# Mutations in an antibody Fv designed against a bacterial DUF4258 domain-containing protein

The target is a bacterial DUF4258 domain-containing protein: MFQRRISMEDIRRVLETGEVIEEYPDDTPYPSRLILGWNGTKPLHVVIADNNEDKETIIITAYEPNQNEWESGFKRRKLE

The starting Fv, numbered sequentially along its heavy (H:) and light (L:) chains, is: VH: QVQLKESGPGILQPSQTLSLTCSFSGFSPTKSAGGISWIRQPSGKGLEWLAHILWFNVEDYNPSLKSRLKISKDTSNNQVFLKITSVDTADTATYYCVQGLGIYWGQGTSVTVSS VL: DIVLTQSPGSLAVSLGQRATISCRASESVDKFFSPIMHWYQQKPGQPPKLLIYRASKLASGIPDRFSGSGSRTDFTLTINPVEADDVATYYCQQQFDDDVTFGAGTKLEIK

Predicted structure:
Amino acid sequence: MFQRRISMEDIRRVLETGEVIEEYPDDTPYPSRLILGWNGTKPLHVVIADNNEDKETIIITAYEPNQNEWESGFKRRKLE
Amino acid sequence: QVQLKESGPGILQPSQTLSLTCSFSGFSPTKSAGGISWIRQPSGKGLEWLAHILWFNVEDYNPSLKSRLKISKDTSNNQVFLKITSVDTADTATYYCVQGLGIYWGQGTSVTVSS
Amino acid sequence: DIVLTQSPGSLAVSLGQRATISCRASESVDKFFSPIMHWYQQKPGQPPKLLIYRASKLASGIPDRFSGSGSRTDFTLTINPVEADDVATYYCQQQFDDDVTFGAGTKLEIK
């Protein structure tokens, strides 16, 4: 489930230089985590999971976060 | 124990708006990277994906139906909603809400659009 | 939309034998990643149940007599050996980008 305007190059950059901002240990089939990165001034969120059985990283989704759900810096969710 | 339950009007008339509710339990939206999908199935026919909402406010819609669909969430009450405007008899189906990669399905709610 | 063509539409298989169900996509479904192809089982009066995700990975609680294979456009669900509990309709599903579609289904019967 990717937004079509986010390229694989953008995702790779986020995975290489981004910051893990949330973890989801109860996600199925594998635990996952949310990574914040940037394309210039544009914030990007990428969700990944690790399939350690097959030694692969699975990119679950990628999107541009908005101010409606995230505080400045896009690291923390807005409280209600 | 993840559980999902759909609710809807049962029967409605053409041109009305179909409103569906998915009530869920057994997981917390703030502890999950996923979301909820809506899928429908006309009697004796196959499955059709309608929409998906991620807890991060990402919404995707079936392109052939997008102008009639609106998905939304109320995470404080563990609910996801789907509205389908301007219904007709082709919208008669069982409607399912689905969590994750399709591991957890509700039992479905039957909707009939009577002419 | 990516069209999924399942074959056969129905099949009858003897208990203990192998059943093979094909799903063909109108274009590749592994453009950025591994195939995003899933298989579901549906029994009458029940919601679908996930069997195989990402073409070949067995879902939790599913016996290993179910298996999946394939990539790009051609995918296969295999049931070996077939048991009486396997009488159902089977669906493939792809999720490439924001385009989610299902195959028309394959009914499995015991002969």

All structures and binding outcomes described here are computed, and none is measured.

## Mutant 1

This mutant combines H:Ser32 to Pro, H:Gly100 to Ala and L:Val100 to Ile. The serine, in CDR-H1, hydrogen-bonds to target Asp27; the other two make no steady contact. Together, the mutations undermine the predicted interaction. No reliable pose emerges. Proline removes the bonding hydroxyl and constrains the backbone, but its share of the loss is unknown.

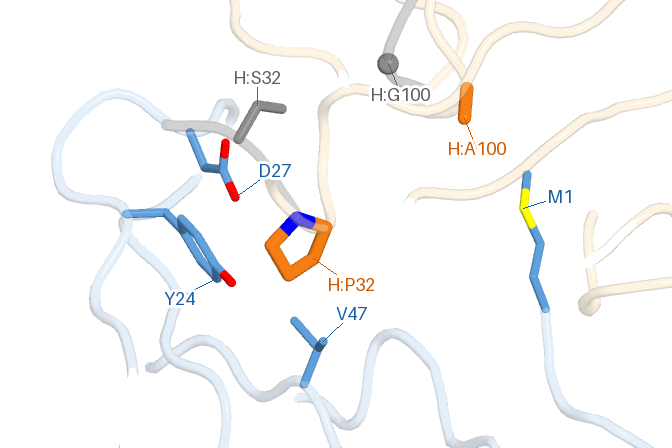
H:Ser32 to Pro and H:Gly100 to Ala are overlaid on the earlier pose near target Tyr24 and Asp27, with old side chains gray, new ones orange and target residues blue. The close-ups each come from a single predicted structure, whose polar contacts are dashed; a bond that most other predictions lack is treated as absent in the text.

## Mutant 2

H:Pro29 to Arg changes a CDR-H1 residue with no steady target contact. The mutant underperforms the running best in predicted binding. Its placement is uncertain, perhaps because proline helps shape the loop.

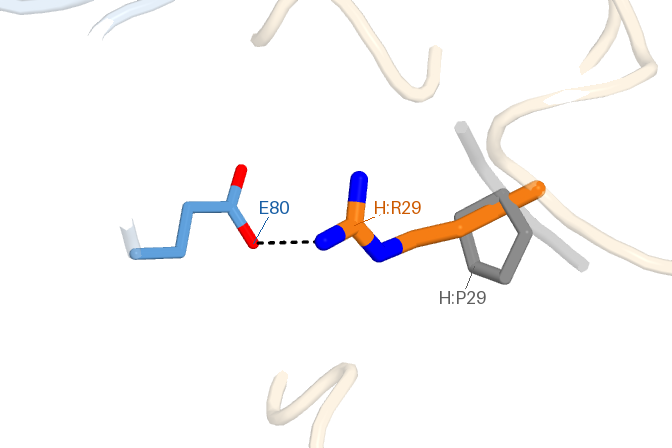
H:Pro29 to Arg is shown with target Glu80.

## Mutant 3

H:Ala33 to Ile enlarges a CDR-H1 residue that rests against target Tyr24 and Val47 and hydrogen-bonds through its backbone to Asp27. The mutation is expected to lower affinity. The model settles on no dependable complex, suggesting that a branched side chain does not fit here.

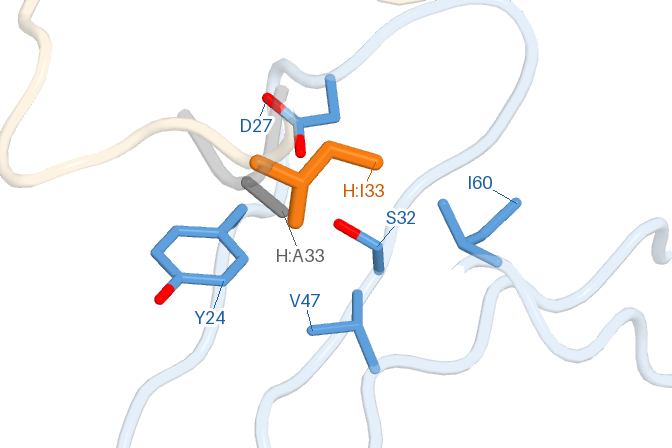
H:Ala33 to Ile is shown with target Tyr24, Asp27 and Val47.

## Mutant 4

H:Ser32 to Thr adds a methyl group to the residue bonded to target Asp27. In the predictions, the mutant looks much like the running best, and it is not retained. Threonine only grazes target Tyr24 and Asp27, while H:Asn57 gains a possibly compensating hydrogen bond to target Glu69.

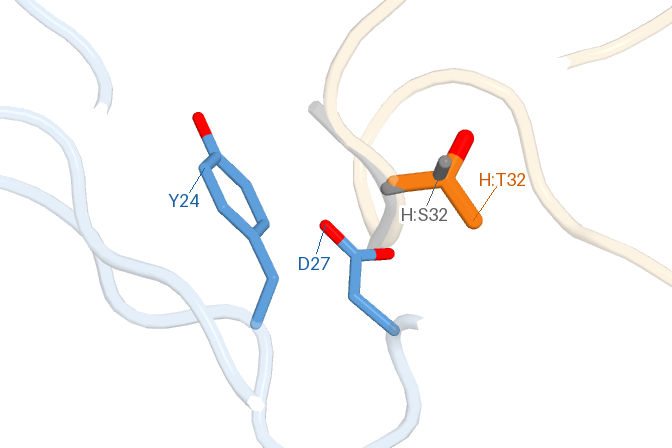
H:Ser32 to Thr is shown with target Tyr24 and Asp27.

## Mutant 5

H:Ser32 to Thr returns with H:Glu59 to Lys and H:Leu101 to Met. The serine bonds to target Asp27, the CDR-H2 glutamate has no steady partner, and the CDR-H3 leucine lies against target Pro29. Of the two designs, the better predicted binder is the mutant, which becomes the running best.

Threonine again contacts the target lightly, lysine finds no partner, and methionine keeps the Pro29 contact. H:Thr30 now reaches target Arg77, and H:Phe56 reaches target Val47. Since threonine alone is neutral, the gain probably involves one or both of its companions.

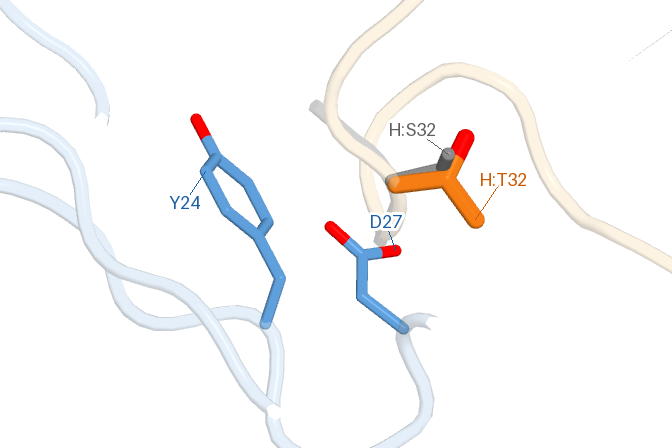
H:Ser32 to Thr is shown beside target Tyr24 and Asp27.

## Mutant 6

H:Phe56 to Leu removes a CDR-H2 ring that contacts target Leu34, Val47, Tyr63, Trp70 and Arg77. Predicted affinity stays level, and the running best stands. Leucine retains only Tyr63 and Trp70, and the salt bridge from H:Lys73 to target Glu69 disappears. Hydrophobic contact with those aromatic residues may suffice.

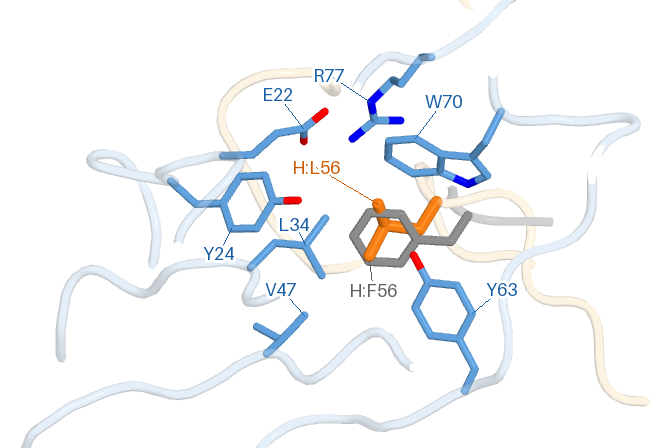
H:Phe56 to Leu is shown with target Leu34, Val47, Tyr63, Trp70 and Arg77.

## Mutant 7

H:Ala33 to Ile accompanies L:Ser34 to Gly in CDR-L1 and L:Asp99 to Leu in CDR-L3. Only the alanine has steady contacts, with target Tyr24, Asp27 and Val47. The combination severely weakens the modelled interaction. No credible pose results. Isoleucine is the likely cause, given Mutant 3, but the light-chain effects cannot be separated.

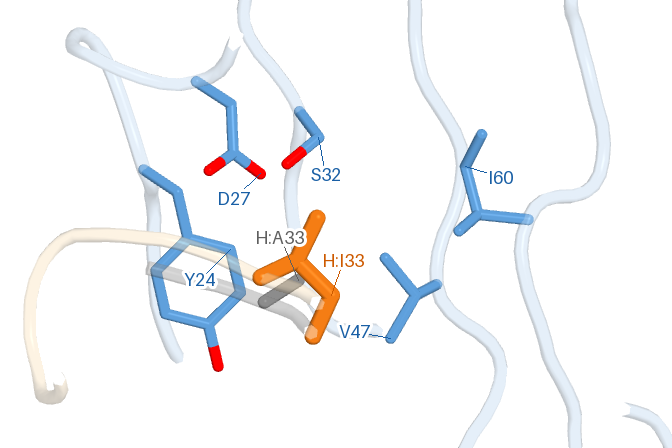
H:Ala33 to Ile is shown among target Tyr24, Asp27, Val47 and Ile60.

## Mutant 8

H:Ala33 to Ile is now made alone in the running best, where alanine still meets target Tyr24, Asp27 and Val47. This mutant falls far short of the running best in predicted binding. Its pose is again unresolved, so isoleucine suffices for a large loss, probably through crowding.

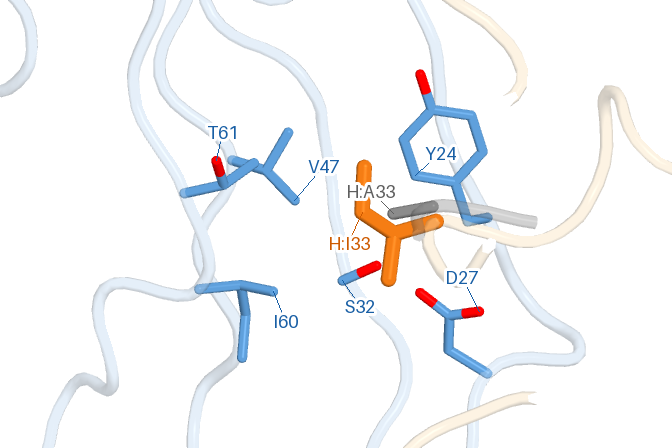
H:Ala33 to Ile is shown with target Tyr24, Val47, Ile60 and Thr61.

## Mutant 9

H:Thr30 to Lys and L:Asp97 to Ala join H:Ala33 to Ile. The threonine contacts target Arg77, the CDR-L3 aspartate brushes target Phe2 and Arg4, and the alanine sits as before. These mutations are expected to lower affinity sharply. The complex cannot be modelled reliably. Lysine might repel Arg77, but isoleucine alone could account for the result.

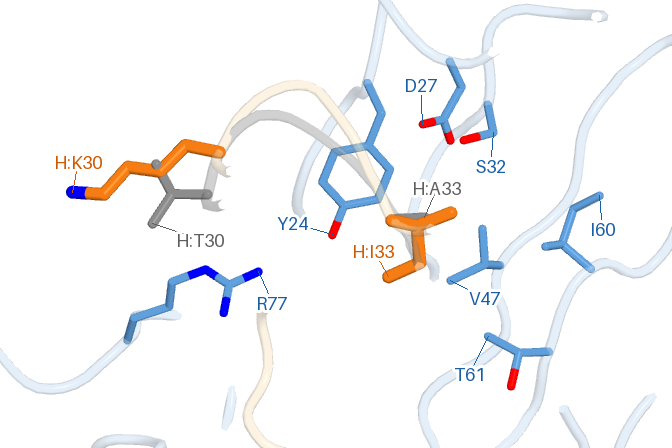
H:Ala33 to Ile and H:Thr30 to Lys are shown with target Tyr24, Val47 and Arg77.

## Mutant 10

H:Thr32 to Ser and L:Asp97 to Phe are combined with H:Ala33 to Ile. The threonine skims target Tyr24 and Asp27 beside the alanine, and the aspartate skims target Phe2 and Arg4. Computationally, this mutant is a step backward. No trustworthy pose appears, so restoring serine does not seem to make room for isoleucine.

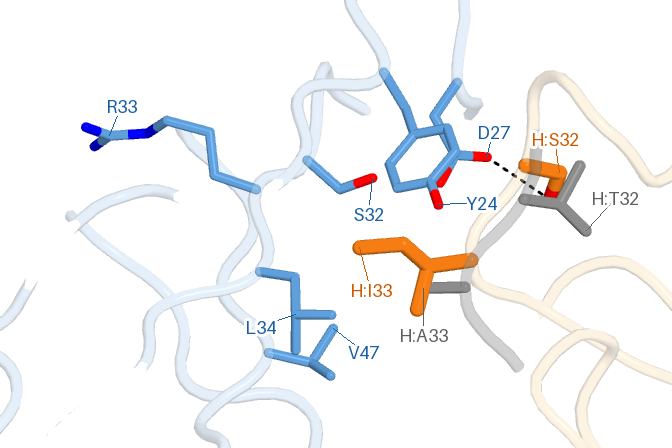
H:Ala33 to Ile and H:Thr32 to Ser are shown with target Tyr24, Asp27 and Val47.

## Mutant 11

L:Asp97 to Ala, alone, removes the carboxylate lying near target Phe2 and Arg4. Between mutant and running best, the prediction favors neither, and the mutation is set aside. Alanine lightly touches target Met1 and Phe2; L:Phe33 gains contact with target Ile59, while L:Lys31 leaves Phe2. The charge appears dispensable in this pose.

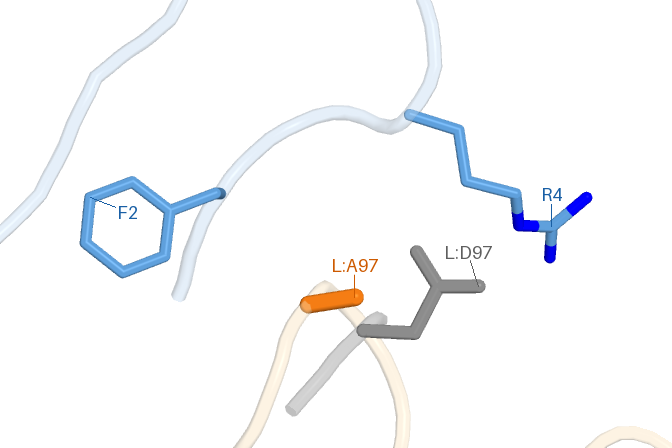
L:Asp97 to Ala is shown with target Phe2 and Arg4.

## Mutant 12

L:Phe33 to Tyr adds a hydroxyl to a CDR-L1 ring resting on target Met8. Computed affinity is essentially unchanged, and phenylalanine stays. Tyrosine makes no steady contact, and H:Thr30 loses target Arg77, which suggests that neither contact contributes much at this stage.

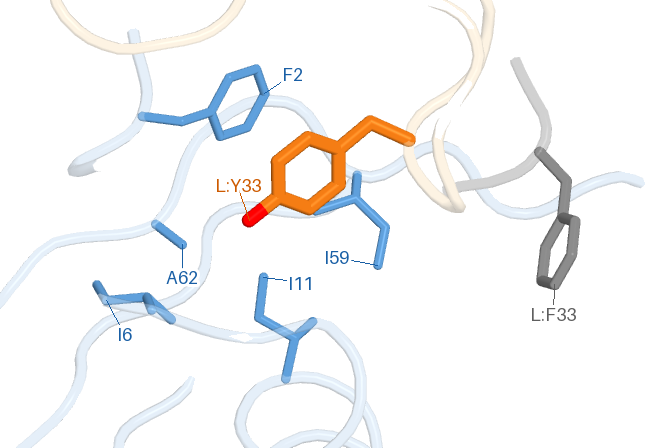
L:Phe33 to Tyr is shown with target Phe2, Ile11 and Ile59, the old binder overlaid on the new pose.

## Mutant 13

This mutant carries H:Thr30 to Tyr, H:Ile103 to Arg and L:Lys57 to Arg. The threonine contacts target Arg77, the CDR-H3 isoleucine contacts target Thr28, and the CDR-L2 lysine forms salt bridges with target Asp54 and Glu56. With these changes, the predicted interaction weakens. The pose is uncertain and no mutation can be singled out, although replacing a packed isoleucine with a charge is the most drastic change.

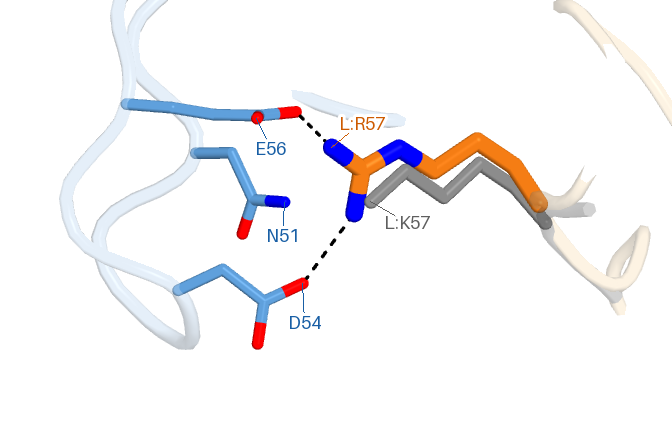
L:Lys57 to Arg is shown with target Asn51, Asp54 and Glu56.

## Mutant 14

L:Asp99 to Leu, alone, replaces a CDR-L3 residue without steady target contacts. The mutant outperforms the running best in predicted binding and replaces it.

Leucine settles against target Gln3, L:Asp97 and L:Asp98 hydrogen-bond to the backbone of target Met1, and H:Asp60 forms a salt bridge with target Arg4. These gains apparently outweigh losses that include the bridge from L:Lys57 to target Glu56. Swapping an unpaired charge for a nonpolar group may let this acidic loop approach the target's N-terminus.

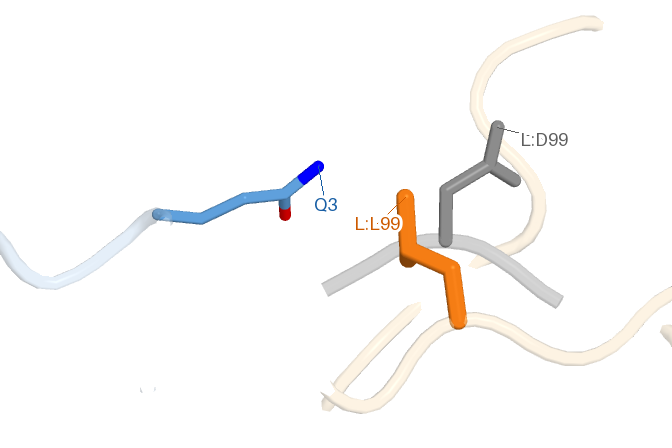
L:Asp99 to Leu is shown with target Gln3.

## Mutant 15

L:Leu99 to Lys places a positive charge where leucine meets target Gln3. The mutation is expected to reduce affinity. Lysine has no steady partner, and L:Asp97 and L:Asp98 lose hydrogen bonds to the target's N-terminal backbone. Since leucine surpasses both aspartate and lysine, nonpolar packing probably matters more than the sign of the charge.

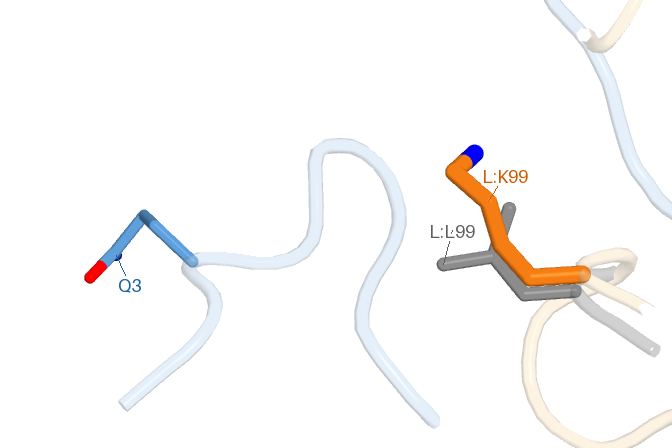
L:Leu99 to Lys is shown with target Gln3.

## Mutant 16

H:Gly35 to Lys adds a long side chain at a CDR-H1 position without steady target contact. The model rates this mutant an improvement, and it becomes the running best. Lysine likewise has no steady contact. H:Thr30 gains a backbone hydrogen bond to target Arg77, while H:Phe56 loses target Tyr24 and Val47. These changes do not clearly explain the gain.

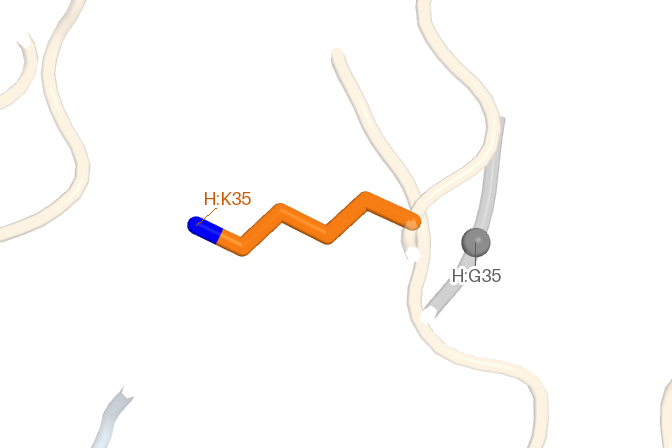
H:Gly35 to Lys is shown with no target residue close enough to draw.

## Mutant 17

L:Ser34 to Gly and L:Met37 to Arg, both in CDR-L1, accompany L:Asp97 to Ala. Serine and methionine lack steady contacts, whereas the aspartate now hydrogen-bonds to the backbone of target Met1, Phe2 and Gln3. Of the two designs, the mutant is predicted to bind better, and all three mutations are kept.

The pose shifts. L:Gly34 forms a backbone-to-backbone hydrogen bond with target Thr57, and L:Ala97 does so with Ile59 while contacting Met1 and Phe2. L:Arg37 has no steady partner. H:Lys35 now bonds to the backbone of target Ile60, and H:Lys73 loses its bridge to target Glu69. Smaller side chains may let the loops approach the target's strand, but no single mutation can take the credit, and alanine alone is neutral in Mutant 11.

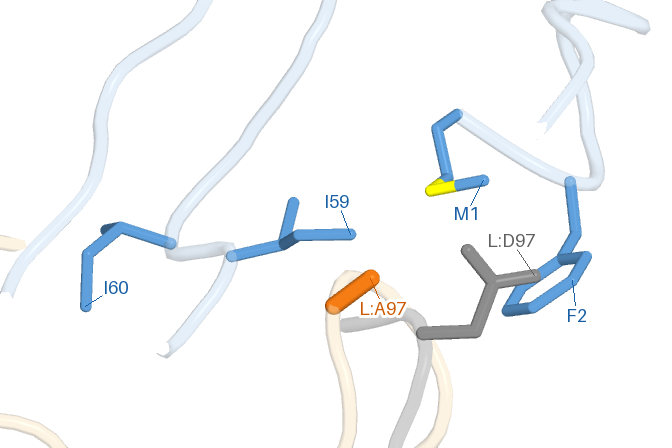
L:Asp97 to Ala is shown with target Met1, Phe2, Ile59 and Ile60, the old binder overlaid on the new pose.

## The final design and what the target favors

Mutant 17, which accumulates the mutations of Mutants 5, 14 and 16, is the overall best. Its interface is modelled with confidence, and it is predicted to bind far better than the starting Fv.

Its sequence is: VH: QVQLKESGPGILQPSQTLSLTCSFSGFSPTKTAGKISWIRQPSGKGLEWLAHILWFNVKDYNPSLKSRLKISKDTSNNQVFLKITSVDTADTATYYCVQGMGIYWGQGTSVTVSS VL: DIVLTQSPGSLAVSLGQRATISCRASESVDKFFGPIRHWYQQKPGQPPKLLIYRASKLASGIPDRFSGSGSRTDFTLTINPVEADDVATYYCQQQFADLVTFGAGTKLEIK

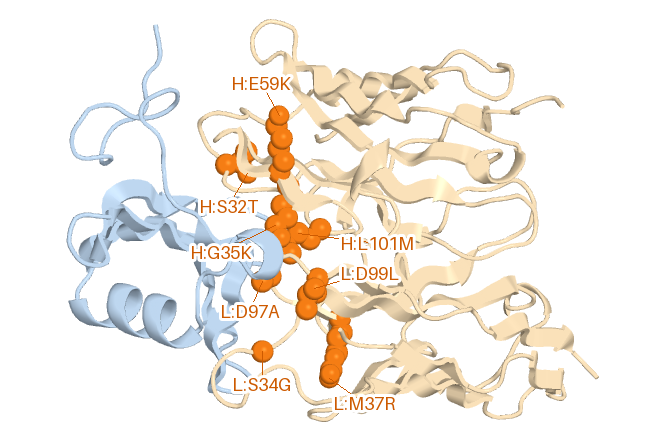
The final complex shows the target in pale blue, the binder in pale orange and side chains differing from the start as orange spheres.

On the heavy chain, the predictions favor a small residue at H:33 against target Tyr24 and Val47, beside serine or threonine at H:32 near Asp27. Phenylalanine or leucine at H:56 covers target Tyr63 and Trp70. H:Met101 rests on target Pro29 and Ile60, and H:Lys35 reaches the Ile60 backbone.

On the light chain, they favor leucine at L:99 beside the target's N-terminus. In the final pose, small residues at L:34 and L:97 pair with the backbone of target Thr57 and Ile59, though their benefit is seen only in combination with L:Arg37. L:Phe33 then lies against the helix bearing target Met8, Ile11, Arg12 and Leu15.

The predictions disfavor arginine at H:29, aspartate or lysine at L:99 and, most consistently, isoleucine at H:33.